Target, a DUF3293 domain-containing protein from Vibrio (possibly one domain of it): MNMTNPLLNAYVNVCFRLSEQDLADWRGDTAVIITAWNPRSVRLAQFQNHQRNHALKSDLEHFRMFKLLVGNENFDWFEESYWVDISLKGGLTLAEKYQQNAIYWVDKKQVFLVYSVDKQLIYIGEIDDFLP

Starting design, a 68-residue minibinder: MSERERYRDKSLEELLEILDEYIRARKAKRFDIIFEYEDVFDYLTEENLQELYEYLKERGEEEFLPDI

Predicted structure:
Amino acid sequence: MNMTNPLLNAYVNVCFRLSEQDLADWRGDTAVIITAWNPRSVRLAQFQNHQRNHALKSDLEHFRMFKLLVGNENFDWFEESYWVDISLKGGLTLAEKYQQNAIYWVDKKQVFLVYSVDKQLIYIGEIDDFLP
Amino acid sequence: MSERERYRDKSLEELLEILDEYIRARKAKRFDIIFEYEDVFDYLTEENLQELYEYLKERGEEEFLPDI
């Protein structure tokens, strides 16, 4: 991925706010982090974002998941998101459905950015690097 | 209190009070409250959109305004 891409910088310079108990109780080696907010990275009104996440949550009803926030360091910007025990392929299918440019893939403690368009996994760090 | 009990049988006025708490929590970065109340939007139905719009517009909360 091109380091001068503004979207790449936003995606790699994020923080995850989550319940440490939810993370400690997580029983898989892998997870997808996904949101339905702001399709194609275009800011929507918050009510629309919440309606989209309501639909996404319904699509995820059969998977284990917990809530998290994905945002910048100061959390002046963030998206309400889900940490889900869905396959990478399943996550990318939902990303396409909800017009998300990228999702995160977590494999053990490694975090990858995965673009919907080419499905390339880009290692961006360890999970602890993203916890405030 | 469970999330179901928090929202069960709430009037629109009561749901709007919860929405106000959520909005204040976002501005104050009270993330525990954000997690607690973010589901209020699942209970603000399309049938209430005009009242919700007027409520939010009157309070200057344009970023939360629904499409009408």
């Amino acid at each position: 991925m091109n380091m001068t891409n503004p979207l790449l910088n936003a995606y790699v310079n994020v923080c995850f706010r989550l319940s440490e108990q939810d993370l400690a109780d997580w029983r898989g080696d892998t997870a997808v982090i996904i949101t339905a907010w702001n399709p194609r990275s275009v800011r929507l009104a918050q009510f629309q974002n919440h309606q989209r996440n309501h639909a996404l949550k319904s699509d995820l009803e059969h998977f284990r998941m917990f809530k998290l926030l994905v945002g910048n360091e100061n959390f002046d910007w963030f998206e309400e998101s889900y940490w889900v025990d869905i396959s990478l392929k399943g996550g990318l299918t939902l990303a396409e459905k909800y017009q998300q440019n990228a999702i995160y893939w977590v494999d053990k403690k490694q975090v990858f950015l995965v673009y919907s368009v080419d499905k390339q996994l880009i290692y961006i760090g360890e999970i602890d690097d993203f916890l405030p | 209190m469970s999330e179901r009990e928090r929202y069960r049988d709430k009037s629109l006025e009561e749901l709007l009070e919860i929405l106000d708490e959520y909005i204040r929590a976002r501005k104050a970065k009270r993330f525990d409250i954000i997690f607690e109340y973010e589901d209020v939007f699942d209970y603000l139905t399309e049938e209430n959109l005009q009242e919700l719009y007027e409520y939010l517009k009157e309070r200057g909360e344009e970023e939360f305004l629904p499409d009408i």

The site spans a target helix carrying Gln46, Phe47, His50, His54 and Lys57, strands carrying Arg17, Lys67, Leu69, Phe78, Glu80 and Tyr82, and nearby loops. The binder's third helix makes most of the starting contacts, with Phe31, Ile34, Phe35 and Glu38 against the strands and Phe41 and Asp42 against the helix. Its second helix adds Tyr22 and Arg26, and its C-terminal loop reaches target Gln46.

All structures and binding outcomes here come from computer prediction, and none is measured. Each trial makes one or more substitutions in the binder and is compared with the baseline, the best design up to that point.

Trial 1 is P66N, and predicted affinity is lower. Pro66 sits in the binder's C-terminal loop and makes no lasting contact with the target. The variant cannot be placed reliably, so contacts offer no explanation. Proline restricts its own backbone, and asparagine may leave the loop less well set.

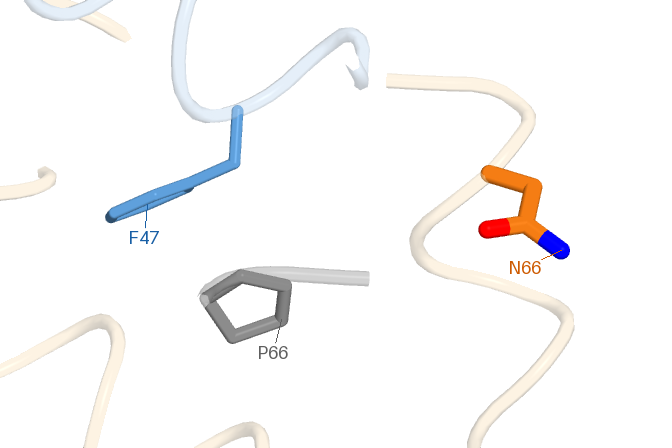
P66N near target Phe47, with the variant laid onto the baseline pose; in close-ups the old side chain is gray, the new one orange and target residues blue. Only one of the repeated predictions is pictured each time, with dashes for its possible hydrogen bonds; only those that persist from model to model count as bonds in the text.

In trial 2, E38L lowers predicted affinity. Binder Glu38, in the third helix, lies against target Lys67 and Glu80, forming a salt bridge with the lysine while sitting close to the other acid. Leucine would remove that repulsion, but it also gives up the salt bridge and cannot hydrogen bond through its side chain. Its pose is too uncertain to show what it gains in return.

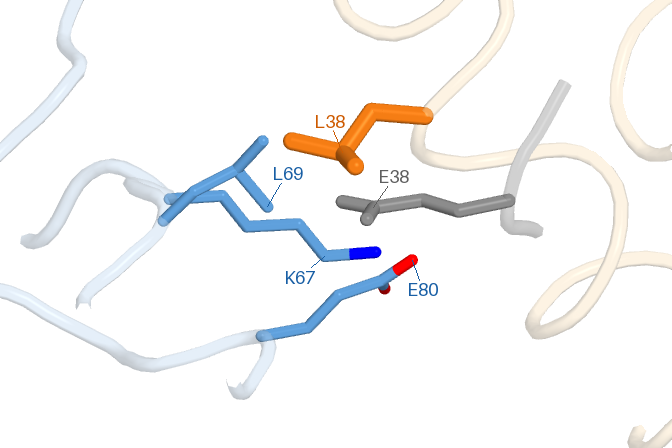
E38L with target Lys67, Leu69 and Glu80.

Trial 3 combines F41E, L52F and E63K, and predicted affinity is much lower. In the baseline, binder Phe41 rests on target Phe47 and His50, Leu52 in the fourth helix also meets Phe47, and Glu63 makes a backbone hydrogen bond with target Gln46. No dependable pose emerges for the variant. Putting a charge into the nonpolar cluster around Phe47 is a plausible cause, but the substitutions cannot be separated.

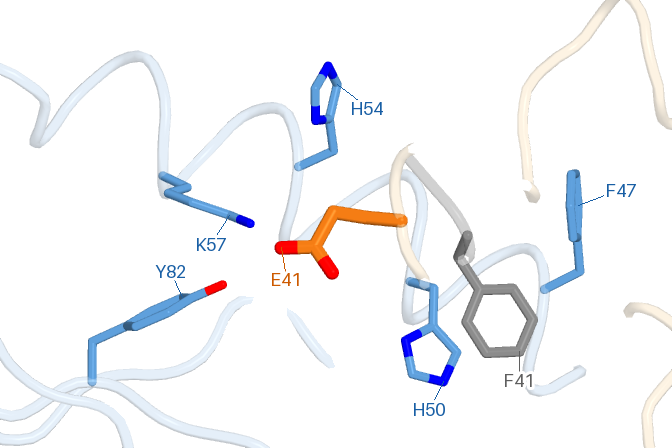
F41E, laid onto the baseline pose, with target Phe47, His50, His54, Lys57 and Tyr82.

Trial 4 tries P66F, which gives lower predicted affinity. Again the variant's placement is uncertain. Both a small polar residue and a large aromatic one fare worse than binder Pro66, which suggests that its value lies in shaping the loop.

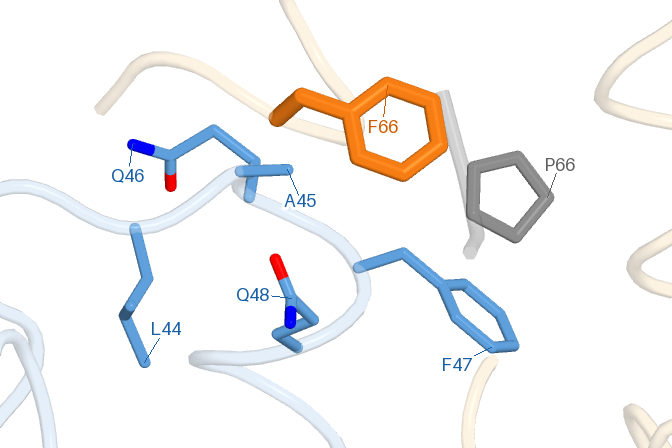
P66F, laid onto the baseline pose, with target Ala45, Gln46, Phe47 and Gln48.

With D67E in trial 5, predicted affinity is much higher. Asp67, near the end of the binder's C-terminal loop, only grazes target Gln48, whereas Glu67 lies against it and forms a hydrogen bond. The charge is unchanged, so the extra methylene probably supplies the reach needed to engage this end of the target helix. The variant becomes the baseline.

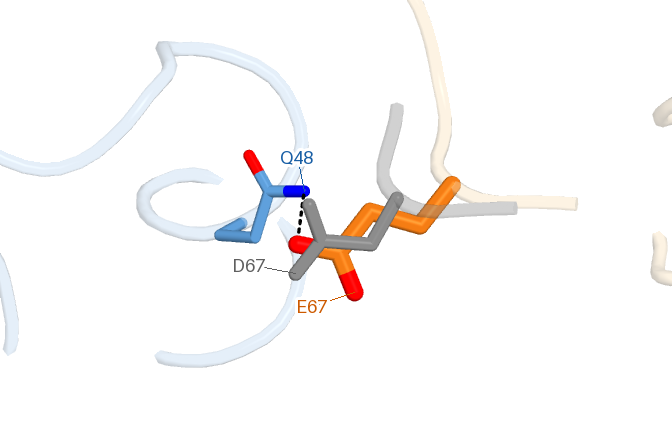
D67E with target Gln48.

Trial 6 makes E38W, and predicted affinity rises. Binder Trp38 gives up the salt bridge to target Lys67 but still covers that residue and Glu80, extends to Leu69 and Tyr82, and hydrogen bonds to Tyr82. The repulsion with Glu80 is gone, and binder Phe35 loses touch with target Leu18. Since leucine fares worse than glutamate here, removing the charge is evidently not enough; the broad indole ring, with its polar NH, seems to suit this mixed surface. Trp38 is carried forward.

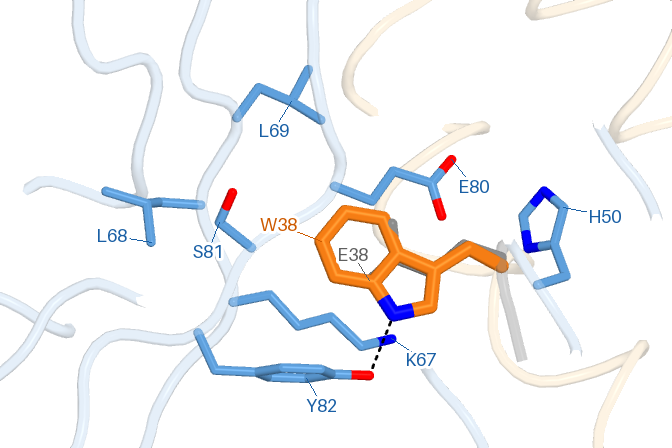
E38W with target Lys67, Leu69, Glu80 and Tyr82.

Trial 7 brings together E3Y, F35I and D42L, for a lower predicted affinity. In the binder's first helix, Tyr3 merely leans on target Lys57, with which Glu3 forms a salt bridge in the current baseline. Ile35 keeps the backbone hydrogen bond to target Lys67 and contact with Leu69, but misses Arg17 and Leu68, both reached by Phe35. Leu42 stays against target His54 without the hydrogen bond to it or the salt bridge to Lys57. Binder Asp39 also loses its pairing with Lys57. Stripping acidic partners from that lysine may be the cost, though this trial cannot assign it.

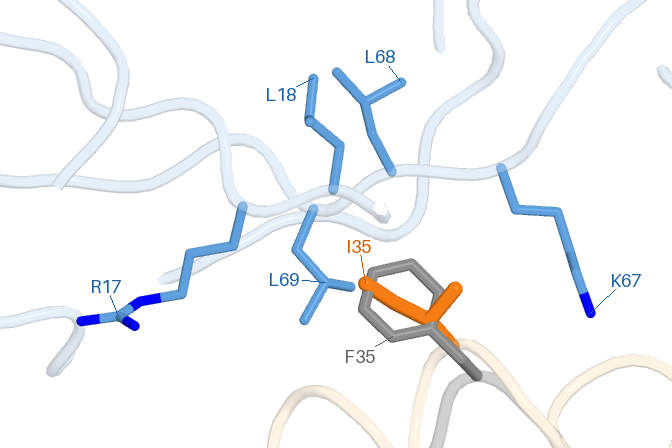
F35I with target Arg17, Leu18, Lys67, Leu68 and Leu69.

Trial 8 takes D42L alone, and predicted affinity is again lower. Binder Leu42 still touches target His54, but the hydrogen bond to it and the salt bridge to Lys57 that Asp42 provides both disappear. This face of the target helix appears to prefer a polar, acidic partner. The loss could account for the previous result without implicating the other two substitutions.

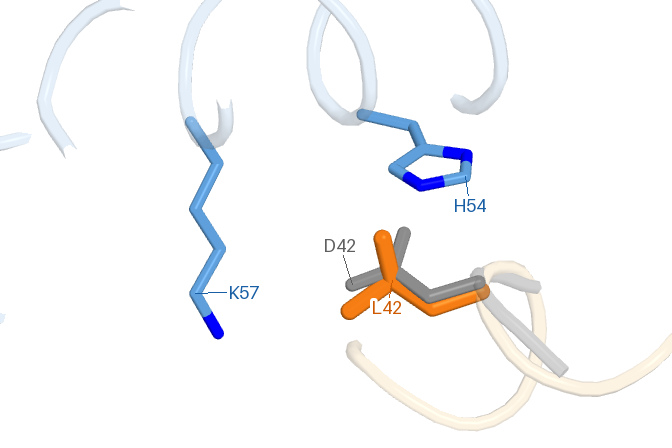
D42L with target His54 and Lys57.

For E3D, in trial 9, predicted affinity is essentially unchanged. The shorter binder Asp3 drops the salt bridge to target Lys57 and finds no regular partner. That bridge seems to contribute little, perhaps because binder Asp39 and Asp42 also serve the lysine. The baseline keeps Glu3.

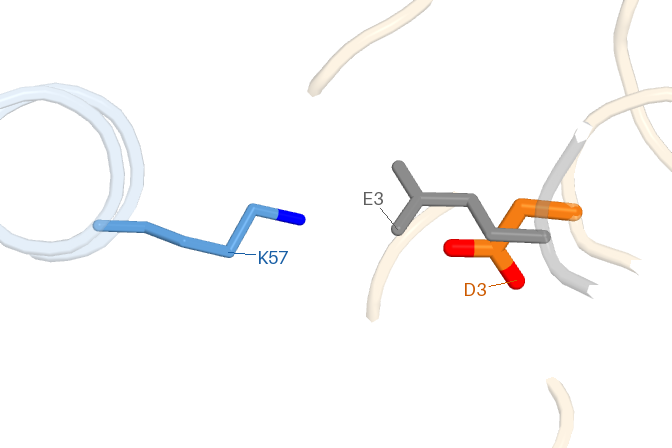
E3D with target Lys57.

Trial 10 groups F35I, F41Y and E62K, and predicted affinity is higher. Binder Ile35 gives up target Arg17 but holds Lys67, Leu68 and Leu69, along with the backbone hydrogen bond to Lys67. Tyr41 meets target Phe47 and His50 just as Phe41 does, and loop position 62 stays clear of the target with either charge. Elsewhere, binder Arg26 trades its hydrogen bond to target Gln46 for a salt bridge with Glu80, and Trp38 loses its hydrogen bond to Tyr82. This trial alone credits no single substitution, and all three enter the baseline.

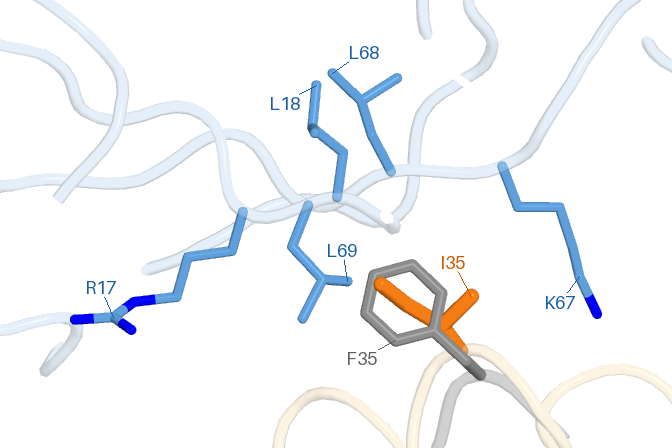
F35I with target Arg17, Leu18, Lys67, Leu68 and Leu69.

Under R26V, D42L and T45L together, in trial 11, predicted affinity falls. Binder Val26 only brushes target Gln46, abandoning Arg26's contact with Phe78 and salt bridge with Glu80. Leu42 sits against target His50 and His54 but cannot make the hydrogen bond that Asp42 now forms with His50. Leu45, in the third helix, reaches target His50 and Gln51, whereas Thr45 just skims Phe47. The added nonpolar contact apparently does not repay the lost polar bonds, in line with the earlier D42L result.

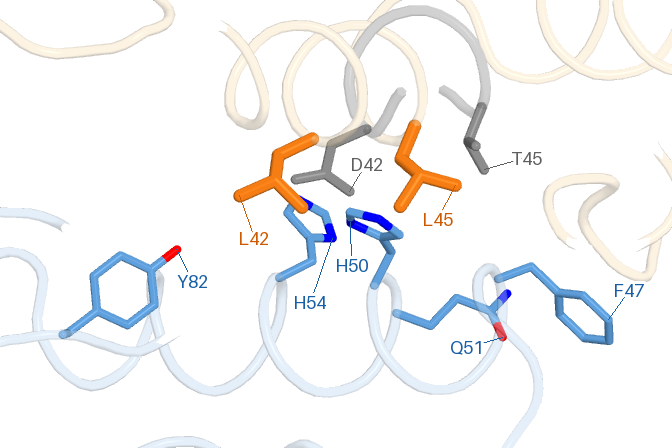
D42L and T45L with target Phe47, His50, Gln51, His54 and Tyr82.

Trial 12 isolates T45L, and predicted affinity stays about level. Binder Leu45 now settles against target Phe47, and Glu63 picks up target Ala45, yet the extra contact brings no clear benefit. This points to the other two substitutions as the likelier source of the preceding loss. Thr45 stays.

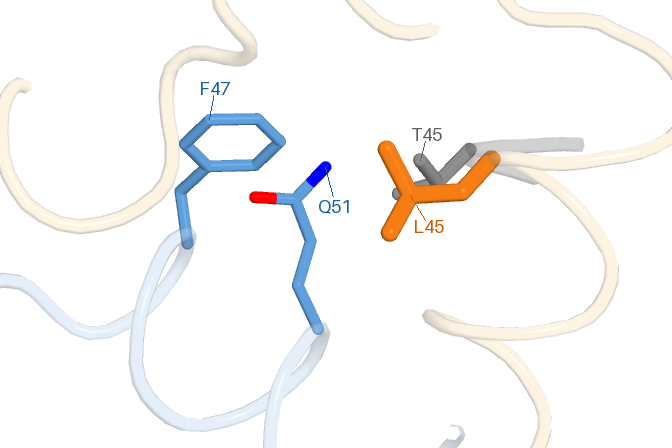
T45L with target Phe47 and Gln51.

E46V, in trial 13, leaves predicted affinity much the same. Binder Glu46, in the third helix, lies against target His54 and hydrogen bonds to it, while valine hardly reaches it. That bond appears dispensable, although a new contact between binder Phe31 and target Phe78 might mask a cost. The baseline is unchanged.

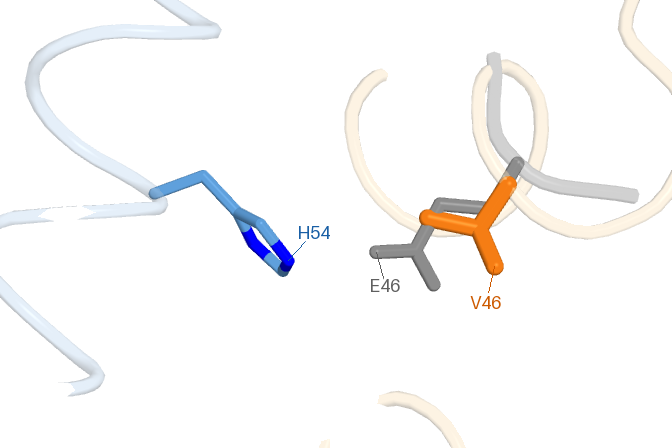
E46V with target His54.

Trial 14 is E67V, and predicted affinity drops. In this baseline, binder Glu67 rests against target Phe47 and no longer bonds to Gln48. Valine touches Phe47 too, so the local contacts do not explain the difference. Farther off, the hydrogen bonds from binder Glu3 to target His54 and from Asp42 to His50 vanish, while other polar contacts form. With both aspartate and valine behind glutamate, a long side chain may help seat the binder.

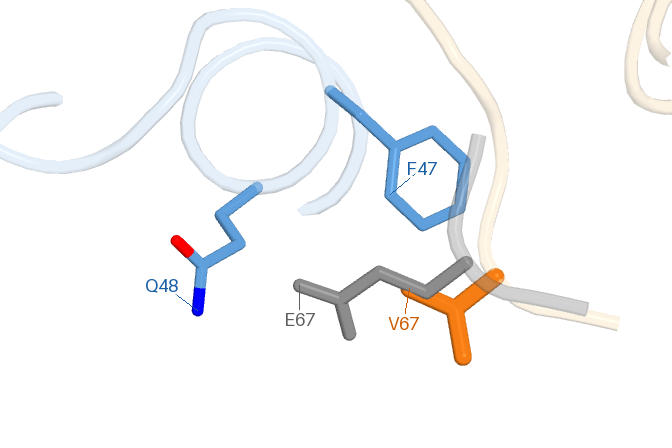
E67V with target Phe47 and Gln48.

Trial 15 reverses an earlier substitution with I35F, and predicted affinity is lower. Binder Phe35 regains target Arg17 and keeps the contacts with Lys67, Leu68 and Leu69, but Glu3 and Asp42 lose their hydrogen bonds to the target histidines. The bulkier ring may shift the third helix slightly. This isolates a benefit of Ile35 in the present background and shows that touching more residues need not help.

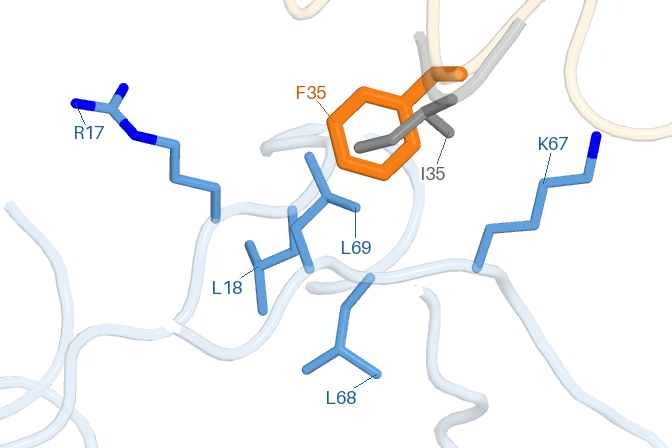
I35F with target Arg17, Leu18, Lys67, Leu68 and Leu69.

In trial 16, F64G gives a much lower predicted affinity. Binder Phe64, in the C-terminal loop, lies against target Gln46, and glycine leaves that contact empty. Binder Asp39 and Asp42 regain salt bridges with target Lys57, without rescuing the design. The size of the loss suggests that the ring also supports the loop, which glycine would make more flexible.

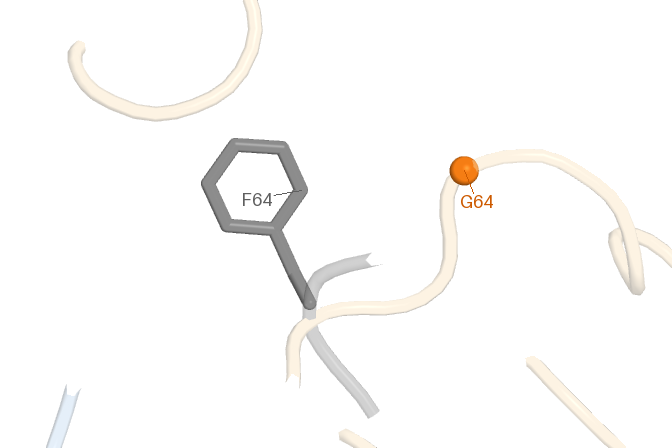
F64G, with the baseline binder laid onto the variant's pose and no target residue close enough to draw.

The best design overall comes from trial 10 and carries F35I, E38W, F41Y, E62K and D67E. Its modelled interface is confident, and its predicted affinity is much higher than that of the start.

Final design: MSERERYRDKSLEELLEILDEYIRARKAKRFDIIIEYWDVYDYLTEENLQELYEYLKERGEKEFLPEI

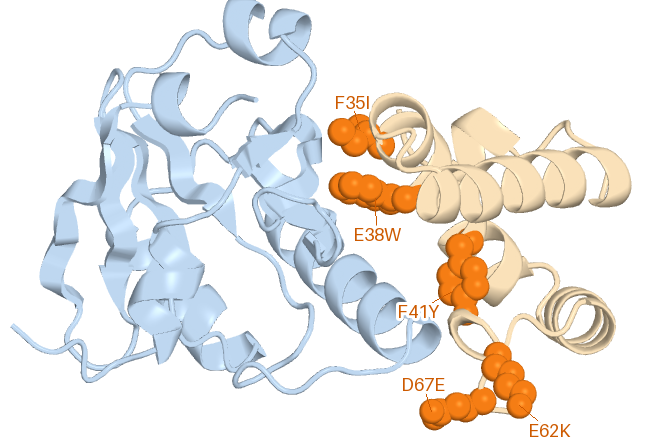
The final complex, with the target pale blue, the binder pale orange and side chains that differ from the start as orange spheres.

Against the target's strands, the predictions favor a broad tryptophan at binder position 38, covering Lys67, Leu69, Glu80 and Tyr82, beside a compact isoleucine at 35. Against the target helix, they favor aspartate at binder position 42, able to bond with His50 or His54. Around target Gln46 to Gln48, they favor a loop that keeps binder Pro66, the ring of Phe64 and the long side chain of Glu67. An aromatic residue at binder position 41, facing target Phe47 and His50, and Arg26, facing target Phe78 and Glu80, are consistent with the better designs, though neither is tested alone.

Binder positions 3, 45 and 46 tolerate the single substitutions tried. The changes to avoid, by these predictions, are leucine at binder position 38 or 42, a return to phenylalanine at 35, a shorter side chain at 67, and removal of the loop's Phe64 or Pro66.